User: The target is a PIN domain-containing protein from Streptosporangium.

Target sequence: MEGDVKQALVLDVSVLTECARGDVGIINLIQQFDADRKPLIIPAMAVTGATVELGGDQDQLAVVSGLCRLDSANLTAVSDFKDGVEVGQVLIEVESCTTPWDAHAVTEALLHRCPILTTDYARWKGIVQDLSGGLTIVEIADLGE

Starting binder sequence: MKRREIIIRTNNPDEFFEQILALYEEFVKLGYDVEYDPIDPSSSAATLRIYFRAKKEIPERFQ

Co-folded model of the target and the binder:
């Protein structure tokens, strides 16, 4: 049991930005996953999207960099022609998927047969409906207290 | 105090049953309360409550 490979989890732009903005609850959850050796997949284009959303703030990006350095974290590149085509194919095939950072997260979730973690289900609602073959989303939702 | 829940969503719960089950087991092992909605047995949804007041799984005096 303790030597078994655990299911991976893709971190989307919203998770990266909420951590960067200092959300202790989400940071603690991710650290819990890391302590449990759960593979955490960080799409490189999700870091790009987070950089755009954070306006390049260096202190906030340092938090994102720290997430990428967690022991179970894997920063995944779009490094060759095939990777680029796969991201582009998601953008073409999934009408609701309008950013390359969400498209990259989809390619990683499909490759690793794993869910995507998000704090912003609005990003995924249309994509889940439009994506042939399906997808699982793990949403962190506020209860408003 | 901010309270949160974790919701597992999929467009194809039969196809993703093993992913959903693995998530349930992982969150239960991490000490979360996981509620299964029995109203729609063909759907797999779970609600988890995350308590931001505690740094670890140990509650203060109550749950």
């Amino acid at each position: 049991m303790e030597g078994d490979v655990k299911q991976a989890l893709v971190l989307d732009v919203s998770v990266l930005t909420e951590c960067a903005r200092g959300d202790v609850g989400i940071i603690n959850l991710i650290q819990q996953f890391d302590a449990d050796r759960k593979p955490l997949i960080i799409p490189a284009m999700a870091v790009t999207g987070a950089t755009v959303e954070l306006g390049g703030d260096q202190d906030q990006l340092a938090v994102v960099s720290g997430l990428c350095r967690l022991d179970s974290a894997n920063l995944t590149a779009v490094s060759d022609f095939k990777d680029g085509v796969e991201v582009g194919q998601v953008l073409i095939e999934v009408e609701s998927c309008t950013t390359p950072w969400d498209a990259h997260a989809v390619t990683e979730a499909l490759l690793h047969r794993c869910p995507i973690l998000t704090t912003d289900y609005a990003r995924w609602k249309g994509i889940v409906q439009d994506l042939s073959g399906g997808l699982t989303i793990v949403e962190i939702a506020d209860l408003g207290e | 105090m901010k309270r949160r829940e974790i919701i597992i969503r999929t467009n194809n719960p039969d196809e993703f049953f093993e992913q959903i089950l693995a998530l349930y087991e992982e969150f239960v092992k991490l000490g979360y309360d996981v509620e299964y909605d029995p109203i729609d047995p063909s759907s797999s949804a779970a609600t988890l409550r995350i308590y931001f007041r505690a740094k670890k799984e140990i509650p203060e005096r109550f749950q």

Expert: All structures and binding outcomes here are predictions from modelled interfaces, not measurements.

User: Would a variant with T10I and Q19S outcompete the starting binder, our reference?

Expert: No, it is predicted to lose badly. In the reference, binder Thr10 hydrogen-bonds to the target's Leu135 backbone, and binder Gln19 to target Thr136 and the Arg113 backbone. Isoleucine lacks threonine's hydroxyl and serine has little reach, but the variant has no reliable pose to test either explanation.

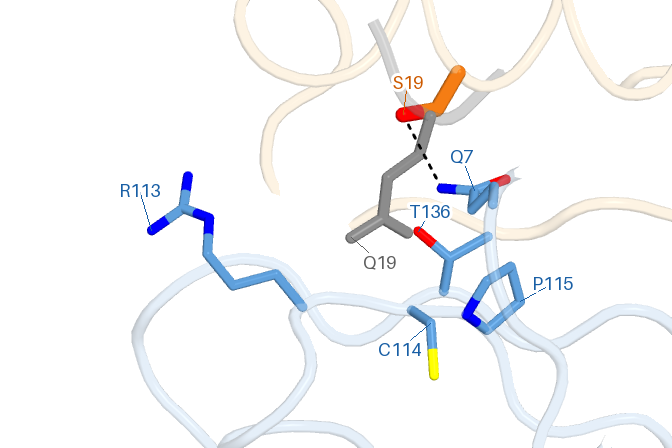
Q19S near target Arg113 and Thr136, with the old side chain gray, the new one orange and target residues blue. The close-ups each come from a single predicted structure, whose polar contacts are dashed; only those that persist from model to model count as bonds in the text.

User: How would Q19K with E26A change engagement with the target?

Expert: Predicted engagement weakens sharply. Alanine cannot keep binder Glu26's salt bridge to target Lys38, and Lys19 could bring positive charge near target Arg113. Both explanations are inferences, since the binder cannot be placed with confidence.

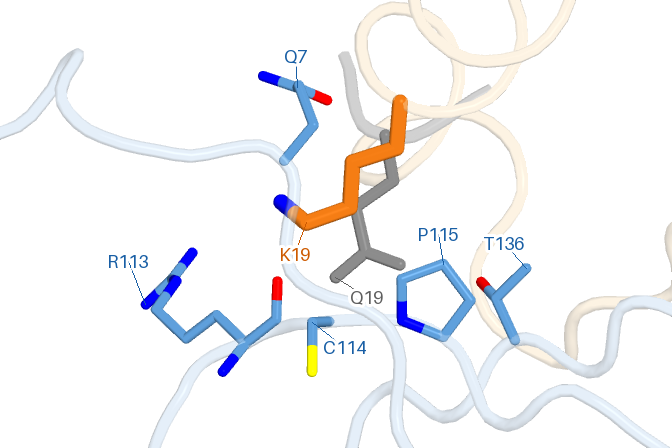
Q19K near target Gln7, Arg113 and Thr136.

User: Say whether T10W with Q19G raises binding.

Expert: It doesn't; predicted binding falls steeply, and no dependable pose emerges. Tryptophan may crowd binder Thr10's place beside target Thr136. Glycine removes the binder side chain that rests on target Cys114 and Pro115, and may loosen the helix.

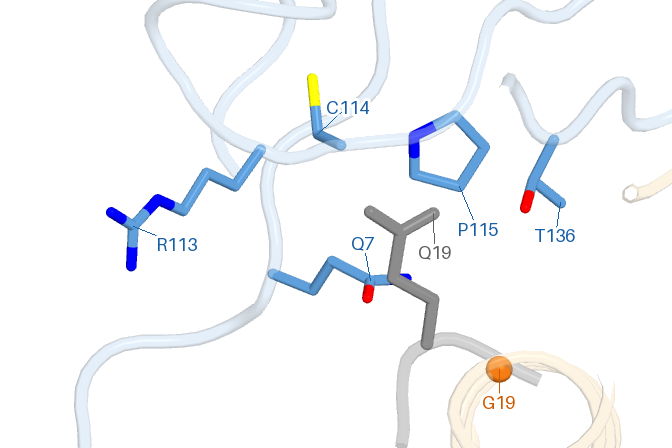
Q19G laid onto the reference pose, near target Cys114, Pro115 and Thr136.

User: Would K2Y with I7H outcompete the reference?

Expert: No, it would plausibly lose. Binder Tyr2 touches target Gly144, whereas Lys2 lay against target Asp142. Binder His7 keeps the backbone pairing with target Glu139 and adds a hydrogen bond to it, but binder Arg4 leaves target Ile26. Perhaps the new bond does not repay the lost charge and hydrophobic contact.

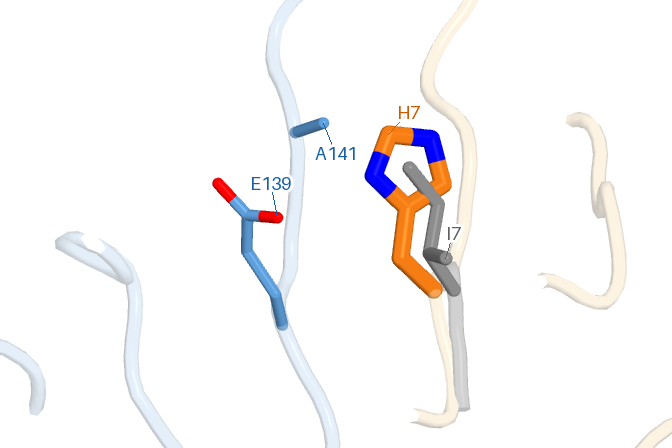
I7H beside target Glu139 and Ala141.

User: How would F16H with Q19E change engagement?

Expert: Predicted engagement is about unchanged. Binder His16 stays against target Gly134 and Leu135 and adds a hydrogen bond to Thr136. Binder Glu19 loses the bond to the target's Arg113 backbone but bonds with Gln7 and Thr136. These similarly sized replacements seem to trade contacts evenly.

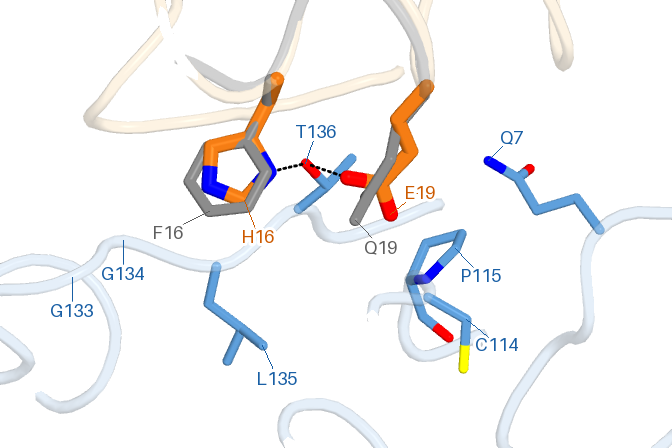
Q19E and F16H near target Gln7, Leu135 and Thr136.

User: Say whether R9M with E26Q raises binding.

Expert: It doesn't; it lowers predicted binding. Binder Met9 keeps the contact with target Tyr121 and the backbone pairing with Ile137, but loses the salt bridge to Glu139. Binder Gln26 swaps the salt bridge to target Lys38 for hydrogen bonds to Lys38 and Asp36. Charge pairing probably matters, though the two losses cannot be weighed separately.

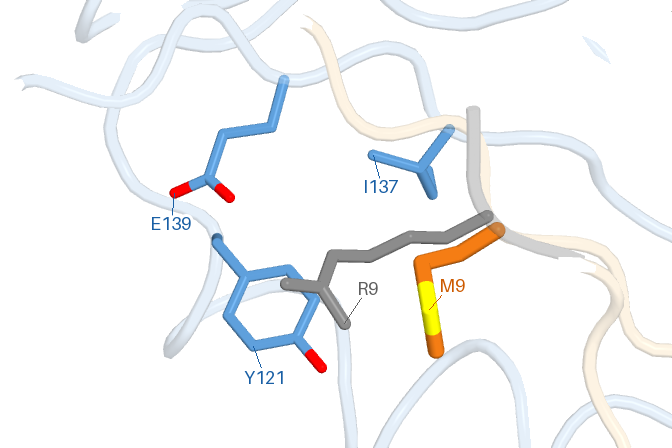
R9M beside target Tyr121, Ile137 and Glu139.

User: Would K2R with R4L outcompete the reference?

Expert: Plausibly not; they look evenly matched. Binder Leu4 gives up Arg4's salt bridges to target Asp23 and Asp142 and sits against Gly25 and Ile140. Binder Arg2 takes over those bridges, which may explain the tie.

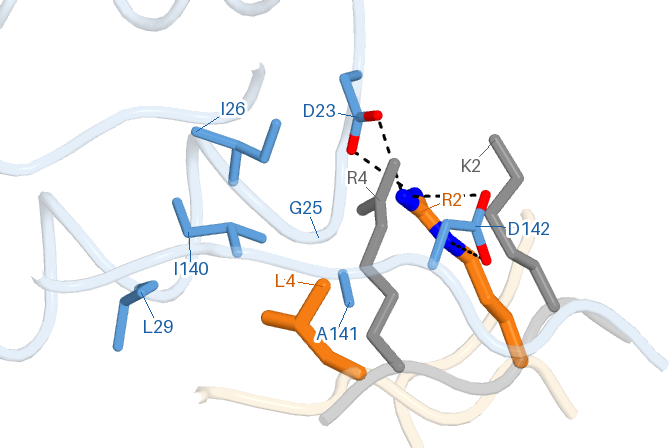
R4L and K2R near target Asp23, Ile140 and Asp142.

User: How would N11H with Q19R change engagement?

Expert: It greatly weakens predicted engagement, leaving the pose uncertain. In the reference, binder Asn11 hydrogen-bonds to the target backbone at Val128 and Leu135, a geometry that a histidine ring may not match. Binder Arg19, like lysine earlier, could be repelled by target Arg113.

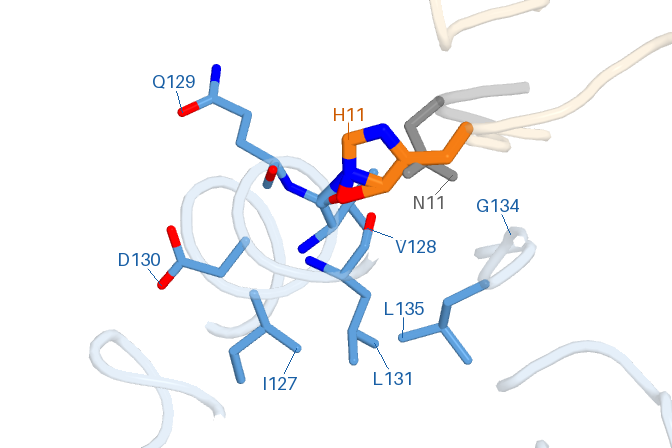
N11H near target Val128, Gly134 and Leu135.

User: Say whether R9D with L23I raises binding.

Expert: It doesn't; predicted binding drops a long way, with no trustworthy pose. Binder Asp9 would put a negative charge where arginine paired with target Glu139, a likely repulsion. Isoleucine's branching might also spoil binder Leu23's fit against target Pro115 and Val138.

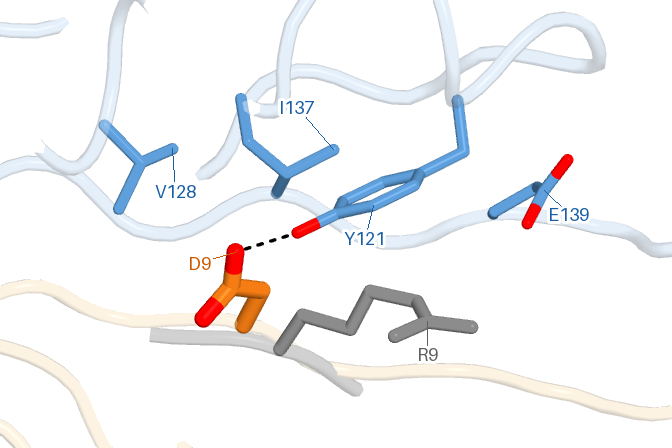
R9D near target Tyr121 and Glu139.

User: Would T10S with Q19T outcompete the reference?

Expert: Yes, it is predicted to win by a wide margin, and it becomes the reference. Binder Ser10 keeps the bond to the target's Leu135 backbone and adds one to Thr136. Binder Thr19 gives up Gln19's bonds to target Arg113 and Thr136, but bonds to Gln7 and nestles against Pro115 and Thr136.

Nearby, binder Glu15 gains hydrogen bonds to target Thr136, and binder Asn12 reaches target Gly134, although a few nonpolar contacts go. The smaller side chains may together let this polar network form. Size alone is no guarantee, since serine and glycine at binder position 19 fared poorly alongside other mutations.

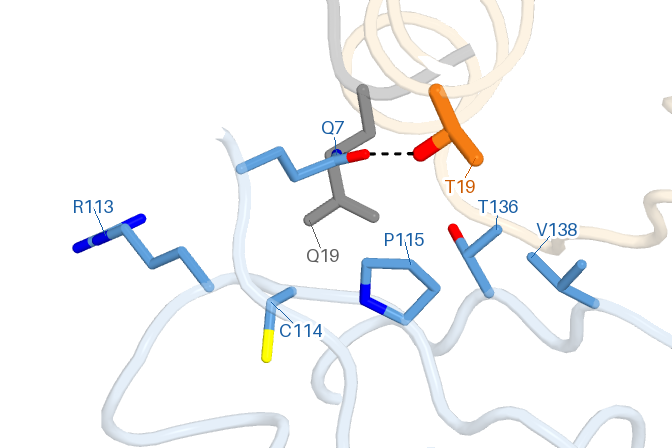
Q19T among target Gln7, Pro115 and Thr136.

User: How would N11K with K29R change engagement?

Expert: Predicted engagement stays about level. Binder Lys11 only rests on target Val128, losing Asn11's bonds to the backbone of Val128, Leu131 and Leu135. Binder Arg29 keeps Lys29's salt bridge to target Asp36. Small gains, such as binder Leu30 reaching target Asp36, do not clearly explain why the lost bonds cost so little.

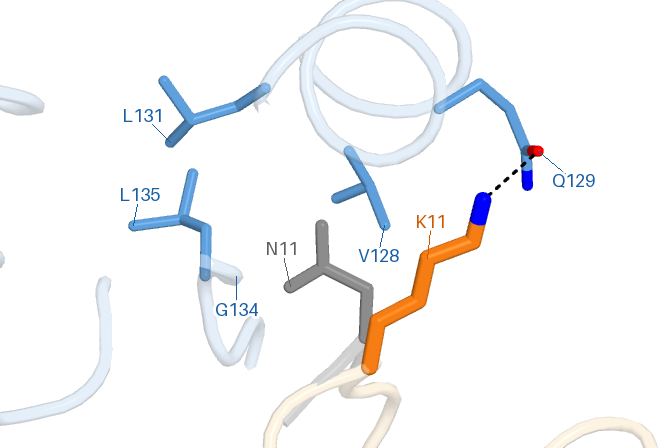
N11K near target Val128, Leu131 and Leu135.

User: Say whether R4L with E26D raises binding.

Expert: It does in the prediction, and this variant becomes the reference, keeping Ser10 and Thr19. Binder Leu4 trades Arg4's salt bridge to target Asp23 for hydrophobic contact with Leu29 and Leu143, while binder Arg3 picks up a bridge to target Asp142. Binder Glu26 had no salt bridge in the previous reference, whereas the shorter Asp26 pairs with target Lys6 and Lys38. R4L was neutral alongside K2R, which hints at a role for Asp26, but neither mutation is isolated.

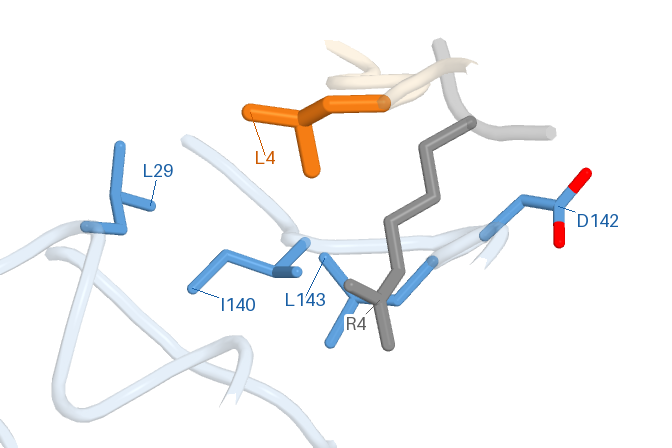
R4L near target Leu29 and Leu143, with the old binder laid onto the new pose.

User: Would N11Q with E15S outcompete the reference?

Expert: No, it is expected to lose. Binder Gln11 keeps the amide but, perhaps because it is longer, loses Asn11's bonds to the target backbone. Binder Ser15 still bonds to the side chain of target Thr136 but no longer to its backbone. Binder Ser10 also lets go of target Leu135, so the polar network thins.

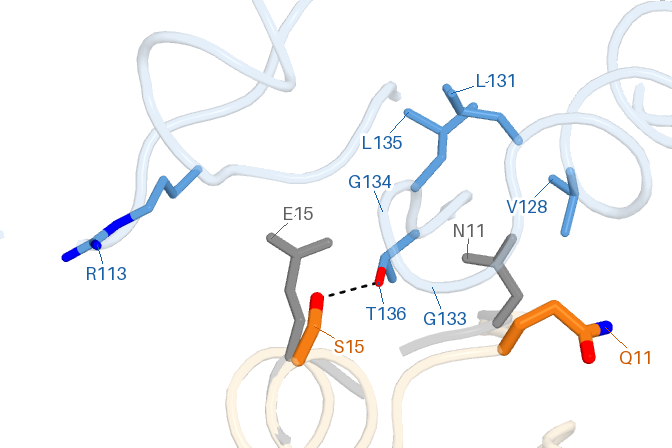
N11Q and E15S near target Val128, Leu135 and Thr136.

User: How would N12E with D26L change engagement?

Expert: It weakens modelled engagement. Binder Glu12 touches target Gly134 just as Asn12 did. Binder Leu26 leans on target Phe33 and Asp36 but forfeits the salt bridges to Lys6 and Lys38. That loss is the likelier cause, as a hydrophobic side chain cannot balance those charges.

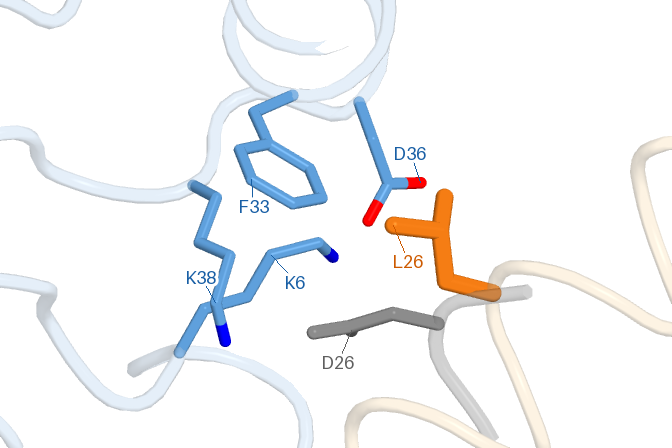
D26L among target Lys6, Phe33, Asp36 and Lys38.

User: Say whether N11K with L30I raises binding.

Expert: It doesn't; predicted binding declines. Binder Lys11 again loses the bonds to the target backbone. Binder Ile30 stays by target Gln32 but shifts from Asp36 to Phe33, and binder Leu4 and Ile6 lose target Leu143 and Val138, respectively. Since N11K was tolerated earlier, L30I or the changed background may contribute.

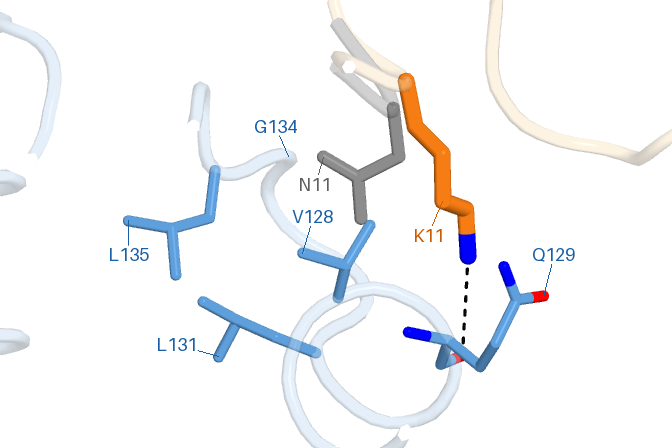
N11K beside target Val128, Gly134 and Leu135.

User: Would E15F with D26N outcompete the reference?

Expert: No, it is predicted to fall far behind. Binder Phe15 spreads over target Arg113, Cys114, Pro115 and Leu135 but cannot make Glu15's hydrogen bonds to Thr136. Binder Asn26, uncharged, only grazes target Lys6 and Lys38. The added nonpolar contact apparently cannot replace these polar interactions.

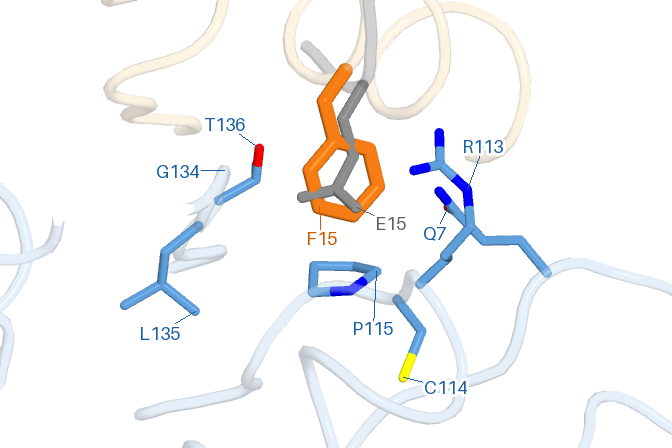
E15F near target Arg113, Pro115 and Thr136.

User: Which design comes out best, and what does this target want?

Expert: The best carries R4L, T10S, Q19T and E26D. It is predicted to bind far better than the starting binder, with a confidently modelled interface.

Its sequence: MKRLEIIIRSNNPDEFFETILALYEDFVKLGYDVEYDPIDPSSSAATLRIYFRAKKEIPERFQ

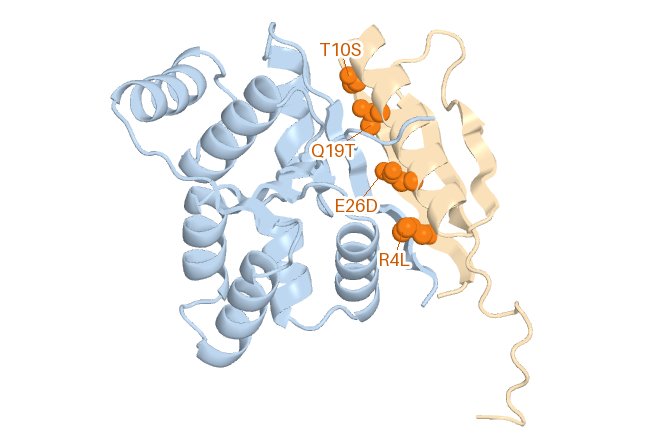
The whole final complex, with the target pale blue, the binder pale orange and side chains that differ from the start as orange spheres.

The predictions favor a binder strand that pairs its backbone with the target's, through binder positions 5, 7 and 9 opposite target Ala141, Glu139 and Ile137. Along it, they favor binder Arg9 facing target Glu139 and binder Arg3 facing target Asp142. Binder Leu4, Leu23 and Phe27 supply hydrophobic contact with target Leu29, Phe33, Val138 and Leu143.

Around target Leu135 and Thr136, they favor well-fitted hydrogen-bonding side chains on the binder: Ser10, Asn11 and Glu15, with Thr19 reaching target Gln7. At binder position 26, they favor aspartate, short and negative, by target Lys6 and Lys38.

They disfavor bulky nonpolar residues at binder positions 10 and 15, positive charge at 19, and removing the charge at 9 or 26. Replacing binder Asn11 never brings a predicted gain. Because every variant pairs mutations, these preferences for individual positions remain inferences.